Our target was a DUF2849 domain-containing protein from Gammaproteobacteria, and the binder was an antibody Fv made of VH and VL.

Target sequence: MKKLLVIRNQNNHYLGRHGEWLDGSHVSALFRTEHRDAALNELFETNIRDFDLRGEILECEIDKHGYPVVELINPIAAVPDAMPATERAGGEALADDNTAT

Starting binder, VH then VL: VH: DVQLQESGPSLVKPSQTLSLTCSVTGDPLLIPHLSWIRKFPGNRLEYMGYVQLIGGTGYNPSLKSRISITRDTSKNQYYLDLNSVTTEDTATYYCANDFGEYWGQGTLVTVSA VL: DIVLTQSPATLSVTPGNSVSLSCRASQSVSNQLHWYQQKSHESPRLLIKYANTLVSGIPSRFSGSGSGTDFTLSINSVETEDFGMYFCQQPYSKISTFGGGTKLEIK

Predicted starting complex, target first:
């Protein structure tokens, strides 16, 4: 069975399709690929943008909708109209606010 | 699966450079970032530093001018160089992935005249 | 710079009893605290990641709790194979630090 590859950082957040870090509650937003060379290249490019990144590539099971199965360890609180003065791709500020899920 | 193994001399004289190799076998995708840790007599652990996939490093300030961590991805090897050692550098040296899931078996290095 | 203080330094326990080991950080590390076991002549073994997540393959008698500055490793019904050193580690800062360890020994 094929598996999907995702990218996880030191906060157990996952790389989003647009370069953001996500908690994994919305799996359709995650970067994912079946190809090891693509995953490695993405990790490399993400690390260039975030020199402090301590990242890894994870093999994930695929759910019945084709999305990666990941652990939700560090939820990011949903902050309406959050002030993303920097939407810092690879930013490591973990928002431990409440999560409305 | 991945296996890590440290290698290098077990005895180094004071003022010399301690040089160790960490060899990675199995799936190197699982080790994109590698750390060196040492355990002193008396069971104290010290994080020495890391090297990233892109070659960037971070070093413990207590070691800063003496330490160098490098990698050779074509050989799946990582290297630790610690300059100007003293007897206080006697320790068991480990390589590990940064997430702490994979550790080498450790190698005891004794610094003695 | 983040100091982790583990207590007690030594904990003597009769097998079958439960224990709790403490790790206190000098500043908040959020939930970024890992627990390791190290037996004589072995490498450290990761038990708990991110304060409370049990690592695959670790017995369920191990659990972790806490956040911020105060963390606890609990071992329910200690078995003879559990004796050894226990370390906490904070990977929160760029340069990680370890606690001084707690030795778990037979009473």

Everything that follows is computed: the structures were predicted, and the calls of better or worse binding came from those modelled interfaces, not from any experiment. Residues are numbered sequentially along each chain.

## Design 1: VH P32I

The first substitution was P32I, in CDR-H1 of VH. Engagement of the target by this variant was predicted to wane, so the parent sequence stayed as it was. P32 had packed against L43 and E56 of the target. I32 kept L43 but lost E56, and over in VL, Y50 stopped packing on the target's Q10. VL K94 did pick up a backbone hydrogen bond to R54, which evidently didn't compensate. My inference is that the bulkier, branched isoleucine fitted this spot less well than the compact proline.

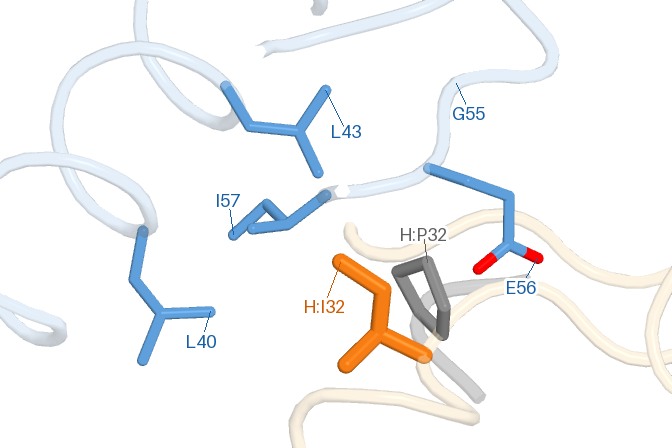
VH P32I, with the old side chain in gray, the new one in orange and target residues including L43, E56 and I57 in blue. Here and below, any dashes link polar atoms that lie close in one sampled model; the text counts only contacts that most of the models share.

## Design 2: VH H33F / VL Y92N

Next came a pair: H33F in CDR-H1 of VH, with Y92N in CDR-L3 of VL. Per the model, H33F/Y92N probably lowered affinity for the target, and by a large margin. We kept the parent sequence. H33 had been busy: its side chain hydrogen-bonded to the target backbone at L53 and G55, and it packed on R54 and G55. Y92 only grazed R54. The variant's interface was not predicted reliably, so we can't list its new contacts. Phenylalanine can't make histidine's side-chain hydrogen bonds, which probably hurt, but the two substitutions were never separated.

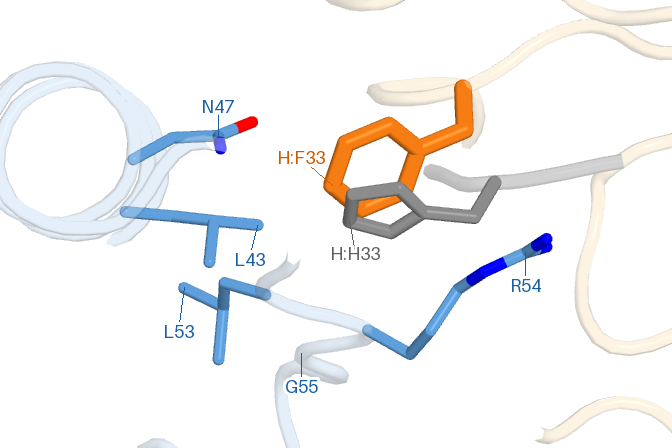
VH H33F beside target residues L53, R54 and G55.

## Design 3: VH F99L

F99L sits in CDR-H3 of VH. Swapping it in was expected to leave the binder a weaker binder of the target, and the parent sequence carried on unchanged. F99 had lain across four target residues: N9, Q10, R54 and E56. Where L99 would sit was not predicted with confidence. Leucine is greasy too, but it is smaller and has no aromatic ring, so it probably couldn't cover the same patch.

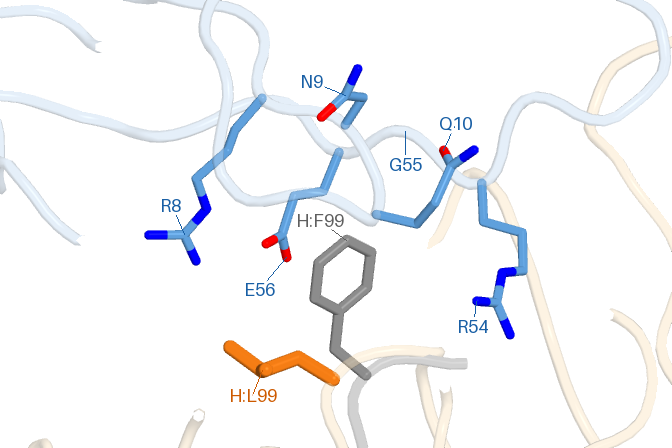
VH F99L beside target residues N9, Q10, R54 and E56.

## Design 4: VL S30I

Now to CDR-L1 of VL, and S30I. The annotation read "probably a worse binder", so this one was set aside too. S30 had no steady contact with the target, and the new isoleucine had no dependable placement. The contacts don't explain the result. One possibility is that a greasy side chain was simply poorly suited to a position where a small polar one had been.

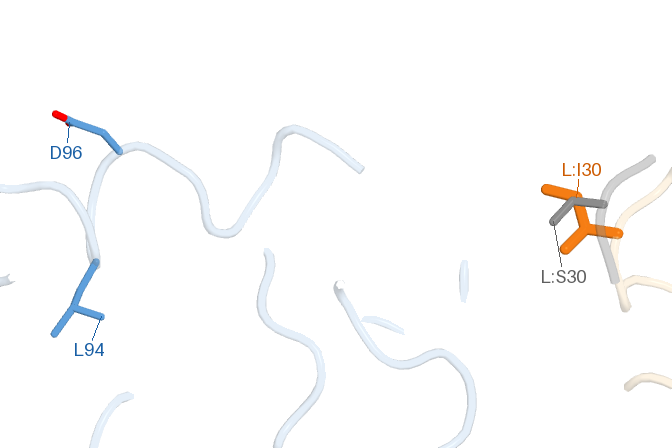
VL S30I, with target residues L94 and D96 drawn.

## Design 5: VH D98R / VL S93F

Two substitutions again: D98R in CDR-H3 of VH, and S93F in CDR-L3 of VL. The computed binding call was weakened relative to the parent sequence, and heavily so. Neither was kept. D98 had packed on the target's R54 and formed a salt bridge with it, while S93 merely brushed that same arginine. The variant's own contacts could not be read with confidence. Still, D98R puts a positive charge where a negative one had paired with R54, and repulsion there is the likeliest reason. S93F may have contributed; this design can't tell us.

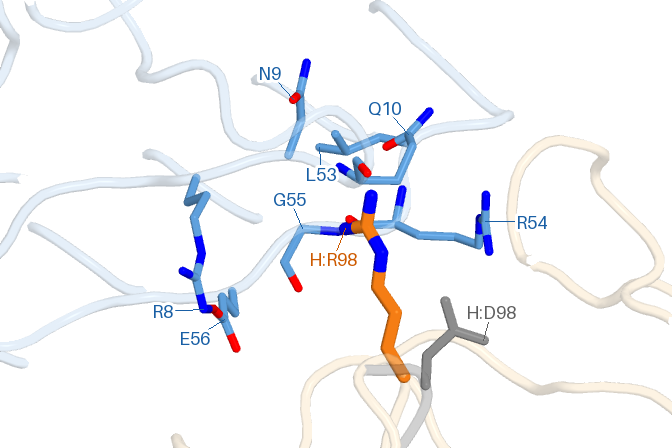
VH D98R laid onto the earlier design's pose, beside target residues including R54 and E56.

## Design 6: VH F99N / E101A

Back to CDR-H3 of VH, this time with F99N/E101A. Engagement of the target by this variant was again predicted to wane, and the parent sequence held. We've met F99 and its four neighbors. E101 was different: it sat near the target's E56, two negative charges close together. Removing one of them might have been expected to help, yet the pair ranked worse. The new side chains had no trustworthy placement. I'd suspect the loss of the large aromatic at 99, in line with F99L, though the pair doesn't prove it.

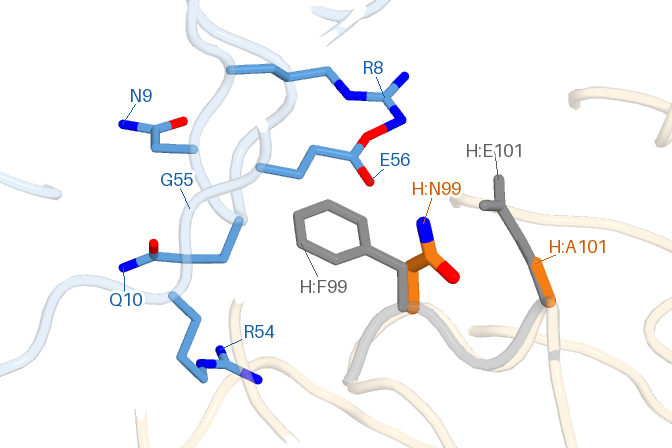
VH F99N/E101A laid onto the earlier design's pose, beside target residues including R8, N9, R54 and E56.

## Design 7: VH L53T

L53T is in CDR-H2 of VH. Per the model, it probably lowered affinity for the target, by a wide margin, and the parent sequence went forward without it. L53 had packed against L40, L43 and F44, a greasy face of a target helix. The pose for T53 was not reliable. Threonine is shorter and partly polar, so it most likely gave that face much less to hold on to. This was a single substitution, so the drop belongs to it.

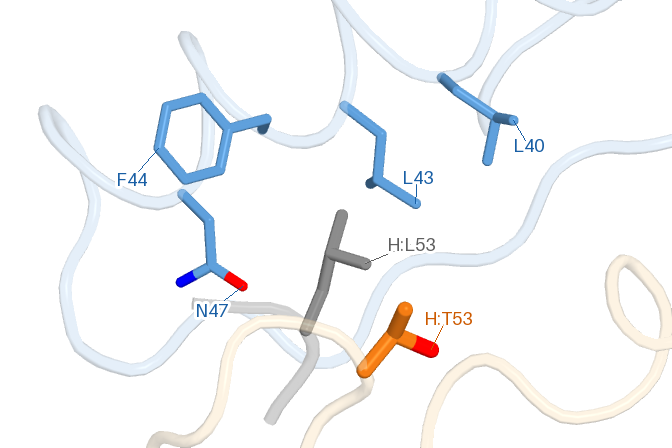
VH L53T beside target residues L40, L43, F44 and N47.

## Design 8: VL Q32F

In CDR-L1 of VL, Q32F replaced a polar side chain with an aromatic one. Swapping it in was expected to leave the binder a stronger binder of the target, so Q32F was carried forward into a new parent sequence. Q32 had hydrogen-bonded to the target's N11; F32 packed on N11 instead. Elsewhere, VH N97 gained a hydrogen bond to E56 and packed on it, and VH L29 reached L5. VL Y50 lost its packing on Q10. The larger aromatic surface over N11 probably outweighed the lost hydrogen bond.

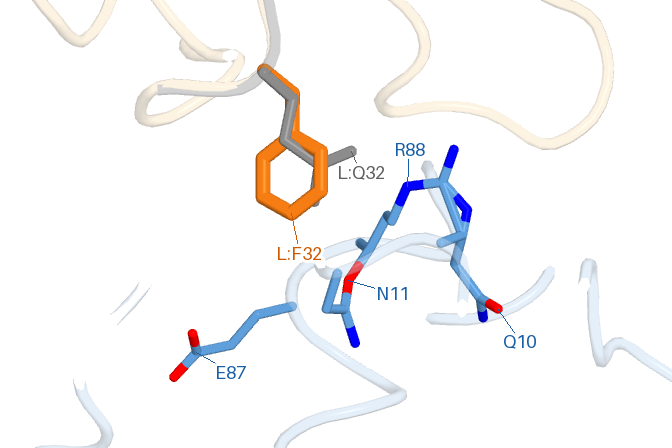
VL Q32F, with the old binder laid onto the new pose, beside target residues including Q10 and N11.

## Design 9: VH F99H / VL K94R

On that new parent we tried F99H in CDR-H3 of VH together with K94R in CDR-L3 of VL. The annotation came back "probably a worse binder", and a far worse one. The parent sequence was retained. F99 had packed on R8, N9 and E56. H99 made hydrogen bonds to the backbone of N9 and to N12 and E56, but packed only on E56. Meanwhile K94 had held a salt bridge with the target's D52, and R94 barely reached it. Losing that charge pair may well have mattered, but we can't divide the blame between the two changes.

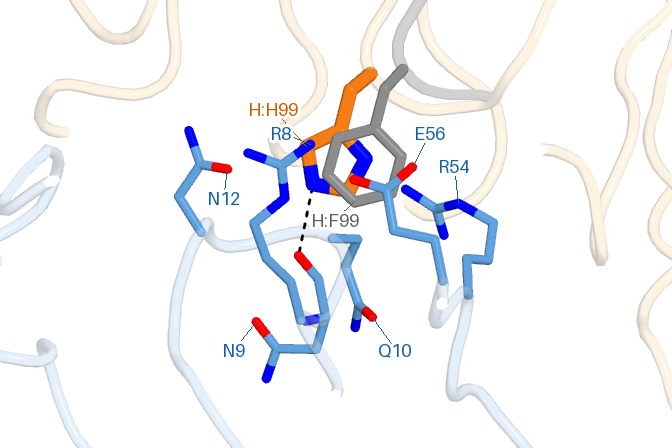
VH F99H beside target residues including R8, N9, N12 and E56.

## Design 10: VL F32N

Position 32 of VL came up again, now as F32N. The binding call was weakened relative to the parent sequence, with a large predicted drop, so F32 stayed. F32 had packed on N11, whereas N32 made only marginal contact with Q10 and N11. In VH, N97 lost its hydrogen bond and packing to E56, and F99 no longer packed on R8. Asparagine is small and polar, and probably couldn't supply the surface that phenylalanine had.

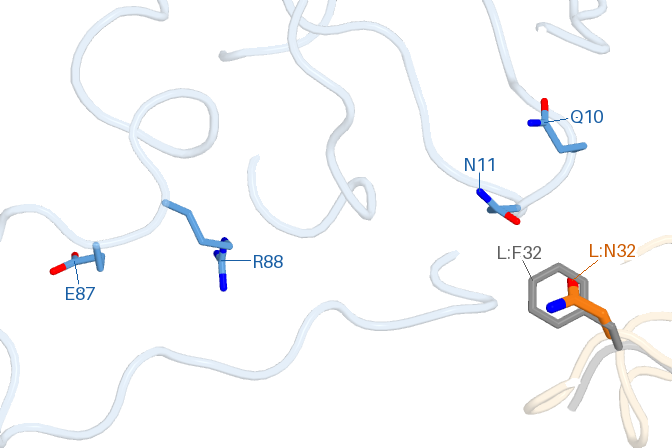
VL F32N beside target residues including Q10 and N11.

## Design 11: VL Y92K

Y92K is in CDR-L3 of VL. Engagement of the target by this variant was predicted to intensify, and K92 joined the parent sequence. Y92 had made no steady contact by this stage, and K92 only skimmed R54. Both of those are positively charged, so that contact hardly accounts for a gain. The contacts leave this one unexplained.

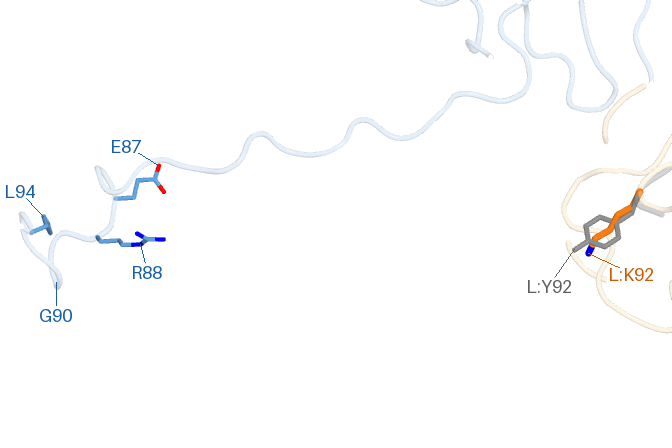
VL Y92K, with target residues E87, R88, G90 and L94 drawn.

## Design 12: VH P28A / D98E

Then came P28A in CDR-H1 and D98E in CDR-H3, both in VH. Per the model, P28A/D98E probably boosted affinity for the target, and both went into the parent sequence. E98 kept what D98 had: packing on R54 and a salt bridge with it. A28 gained a backbone hydrogen bond to R36, where P28 had made no steady contact. L30 began packing on L40, while D27 lost its salt bridge with R36. Keeping the negative charge opposite R54 plausibly made D98E tolerable, but which substitution brought the gain is unresolved.

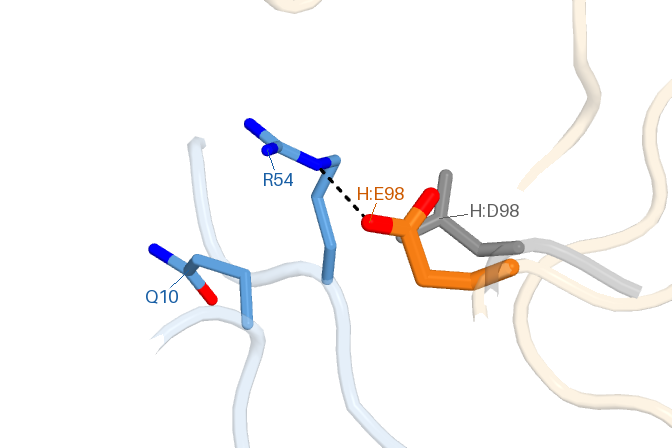
VH D98E beside target residues Q10 and R54.

## Design 13: VH I31G

I31G, also in CDR-H1 of VH, was a single substitution. Swapping it in was expected to leave the binder a much weaker binder of the target, and I31 was kept. I31 had no steady target contact to lose, and G31 was not placed reliably, so the contacts don't explain the drop. Glycine is the most flexible residue, and perhaps it loosened the loop that carries L29, L30 and P32.

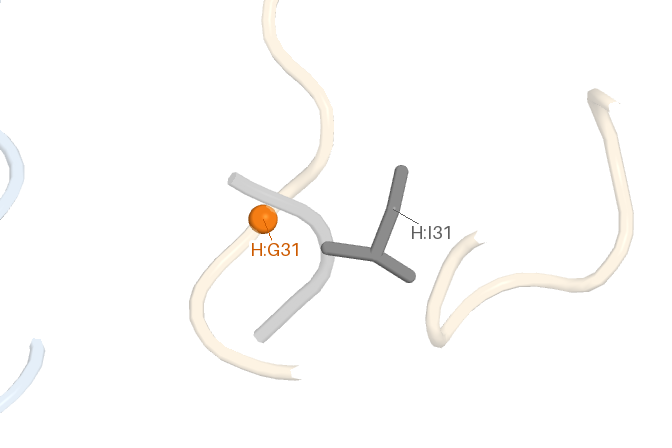
VH I31G, where no target residue is close enough to be drawn.

## Design 14: VH H33V / L53V

Two familiar VH positions were changed together: H33V/L53V. The annotation was "probably a worse binder", and the parent sequence did not move. V33 still packed on R54, as H33 had. V53 held L43 and F44 and reached N47, but lost L40. D27 regained its salt bridge with R36, while L30 let go of L40 and VL K94 stopped packing on D52. Valine is shorter than leucine, which may be why L40 was lost, but two changes were in play.

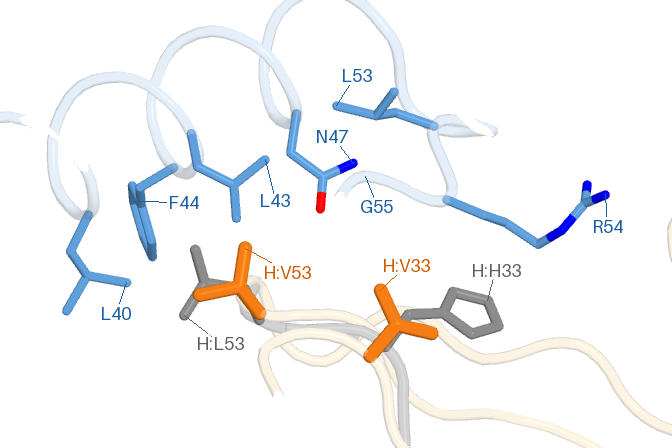
VH H33V/L53V beside target residues including L40, L43, F44, N47 and R54.

## Design 15: VH H33V

Here H33V stood alone. The binding call was weakened relative to the parent sequence, so H33 stayed put. That shows H33V was predicted to be harmful by itself, though not what L53V added. V33 packed on R54 just as H33 did, D27 regained its salt bridge with R36, and VH Y50 packed on R54. Only L30's packing on L40 was lost. On paper that looks an even trade, so the reason is uncertain; perhaps valine simply lacks histidine's polar character.

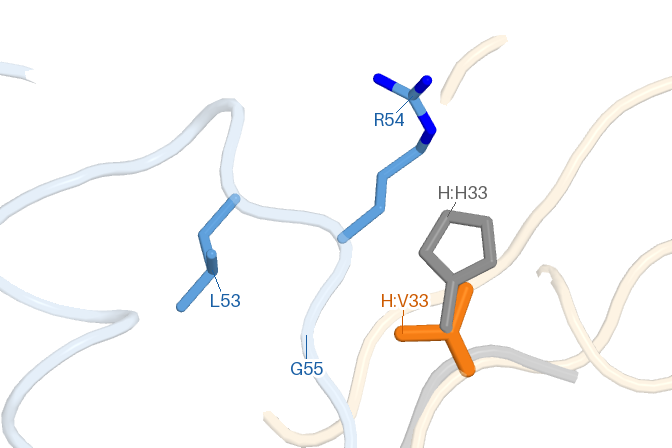
VH H33V beside target residues L53, R54 and G55.

## Design 16: VH L29I / VL Y50W

This design joined L29I in CDR-H1 of VH to Y50W in CDR-L2 of VL. Engagement of the target was predicted to wane sharply, and neither was kept. I29 packed on R36, L40 and I57, more than L29 had. W50 still packed on N12 and I73, but traded Y50's hydrogen bond to the backbone of Q10 for one to N12. H33 gained contacts with G55, while F99 lost R8 and N9. Perhaps the bulkier tryptophan disturbed its surroundings, but the pair can't be untangled.

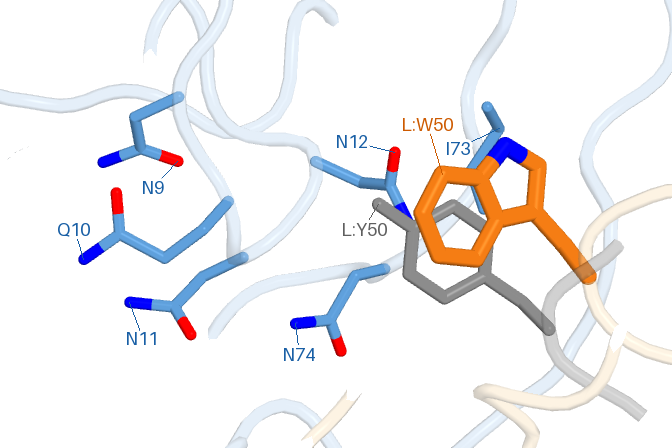
VL Y50W beside target residues including Q10, N11, N12 and I73.

## The design we ended with

The overall best was therefore the parent sequence after design 12, carrying VL Q32F and Y92K with VH P28A and D98E. It was predicted to bind far better than the starting design.

Final binder, VH then VL: VH: DVQLQESGPSLVKPSQTLSLTCSVTGDALLIPHLSWIRKFPGNRLEYMGYVQLIGGTGYNPSLKSRISITRDTSKNQYYLDLNSVTTEDTATYYCANEFGEYWGQGTLVTVSA VL: DIVLTQSPATLSVTPGNSVSLSCRASQSVSNFLHWYQQKSHESPRLLIKYANTLVSGIPSRFSGSGSGTDFTLSINSVETEDFGMYFCQQPKSKISTFGGGTKLEIK

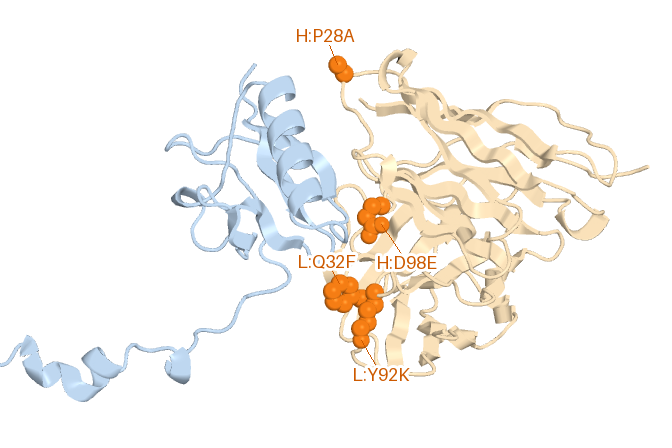
The whole final complex, with the target in pale blue, the binder in pale orange and the side chains that differ from the start as orange spheres.

## What this target wants from a binder

The predictions favor a large greasy side chain at VH 53, against L40, L43 and F44 on the target helix. Leucine served best; threonine was much worse, and valine lost ground alongside H33V. VH I54 packs on the same helix, but it was never varied.

At VH 99 they favor phenylalanine. Leucine fell short alone, and asparagine and histidine fell short in pairs, even though histidine gained hydrogen bonds. At VH 98, facing R54, they favor a negative charge. Aspartate and glutamate both kept the salt bridge, while arginine featured in a far worse pair.

VL 32 wants an aromatic over N11: phenylalanine was predicted to beat both glutamine and asparagine. VH 33 is best left as histidine, since valine alone was worse. VH P32 and VL S30 are also best left alone, at least where isoleucine is the alternative. VL Y50 and VL K94 make useful-looking contacts, with Q10 and D52 respectively, but their substitutions were tested only in pairs.

So avoid short or polar side chains against the greasy helix, and a positive charge at VH 98. Be wary, too, of positions that touch nothing: I31G was predicted to cost a great deal, and Y92K to help, without the contacts telling us why.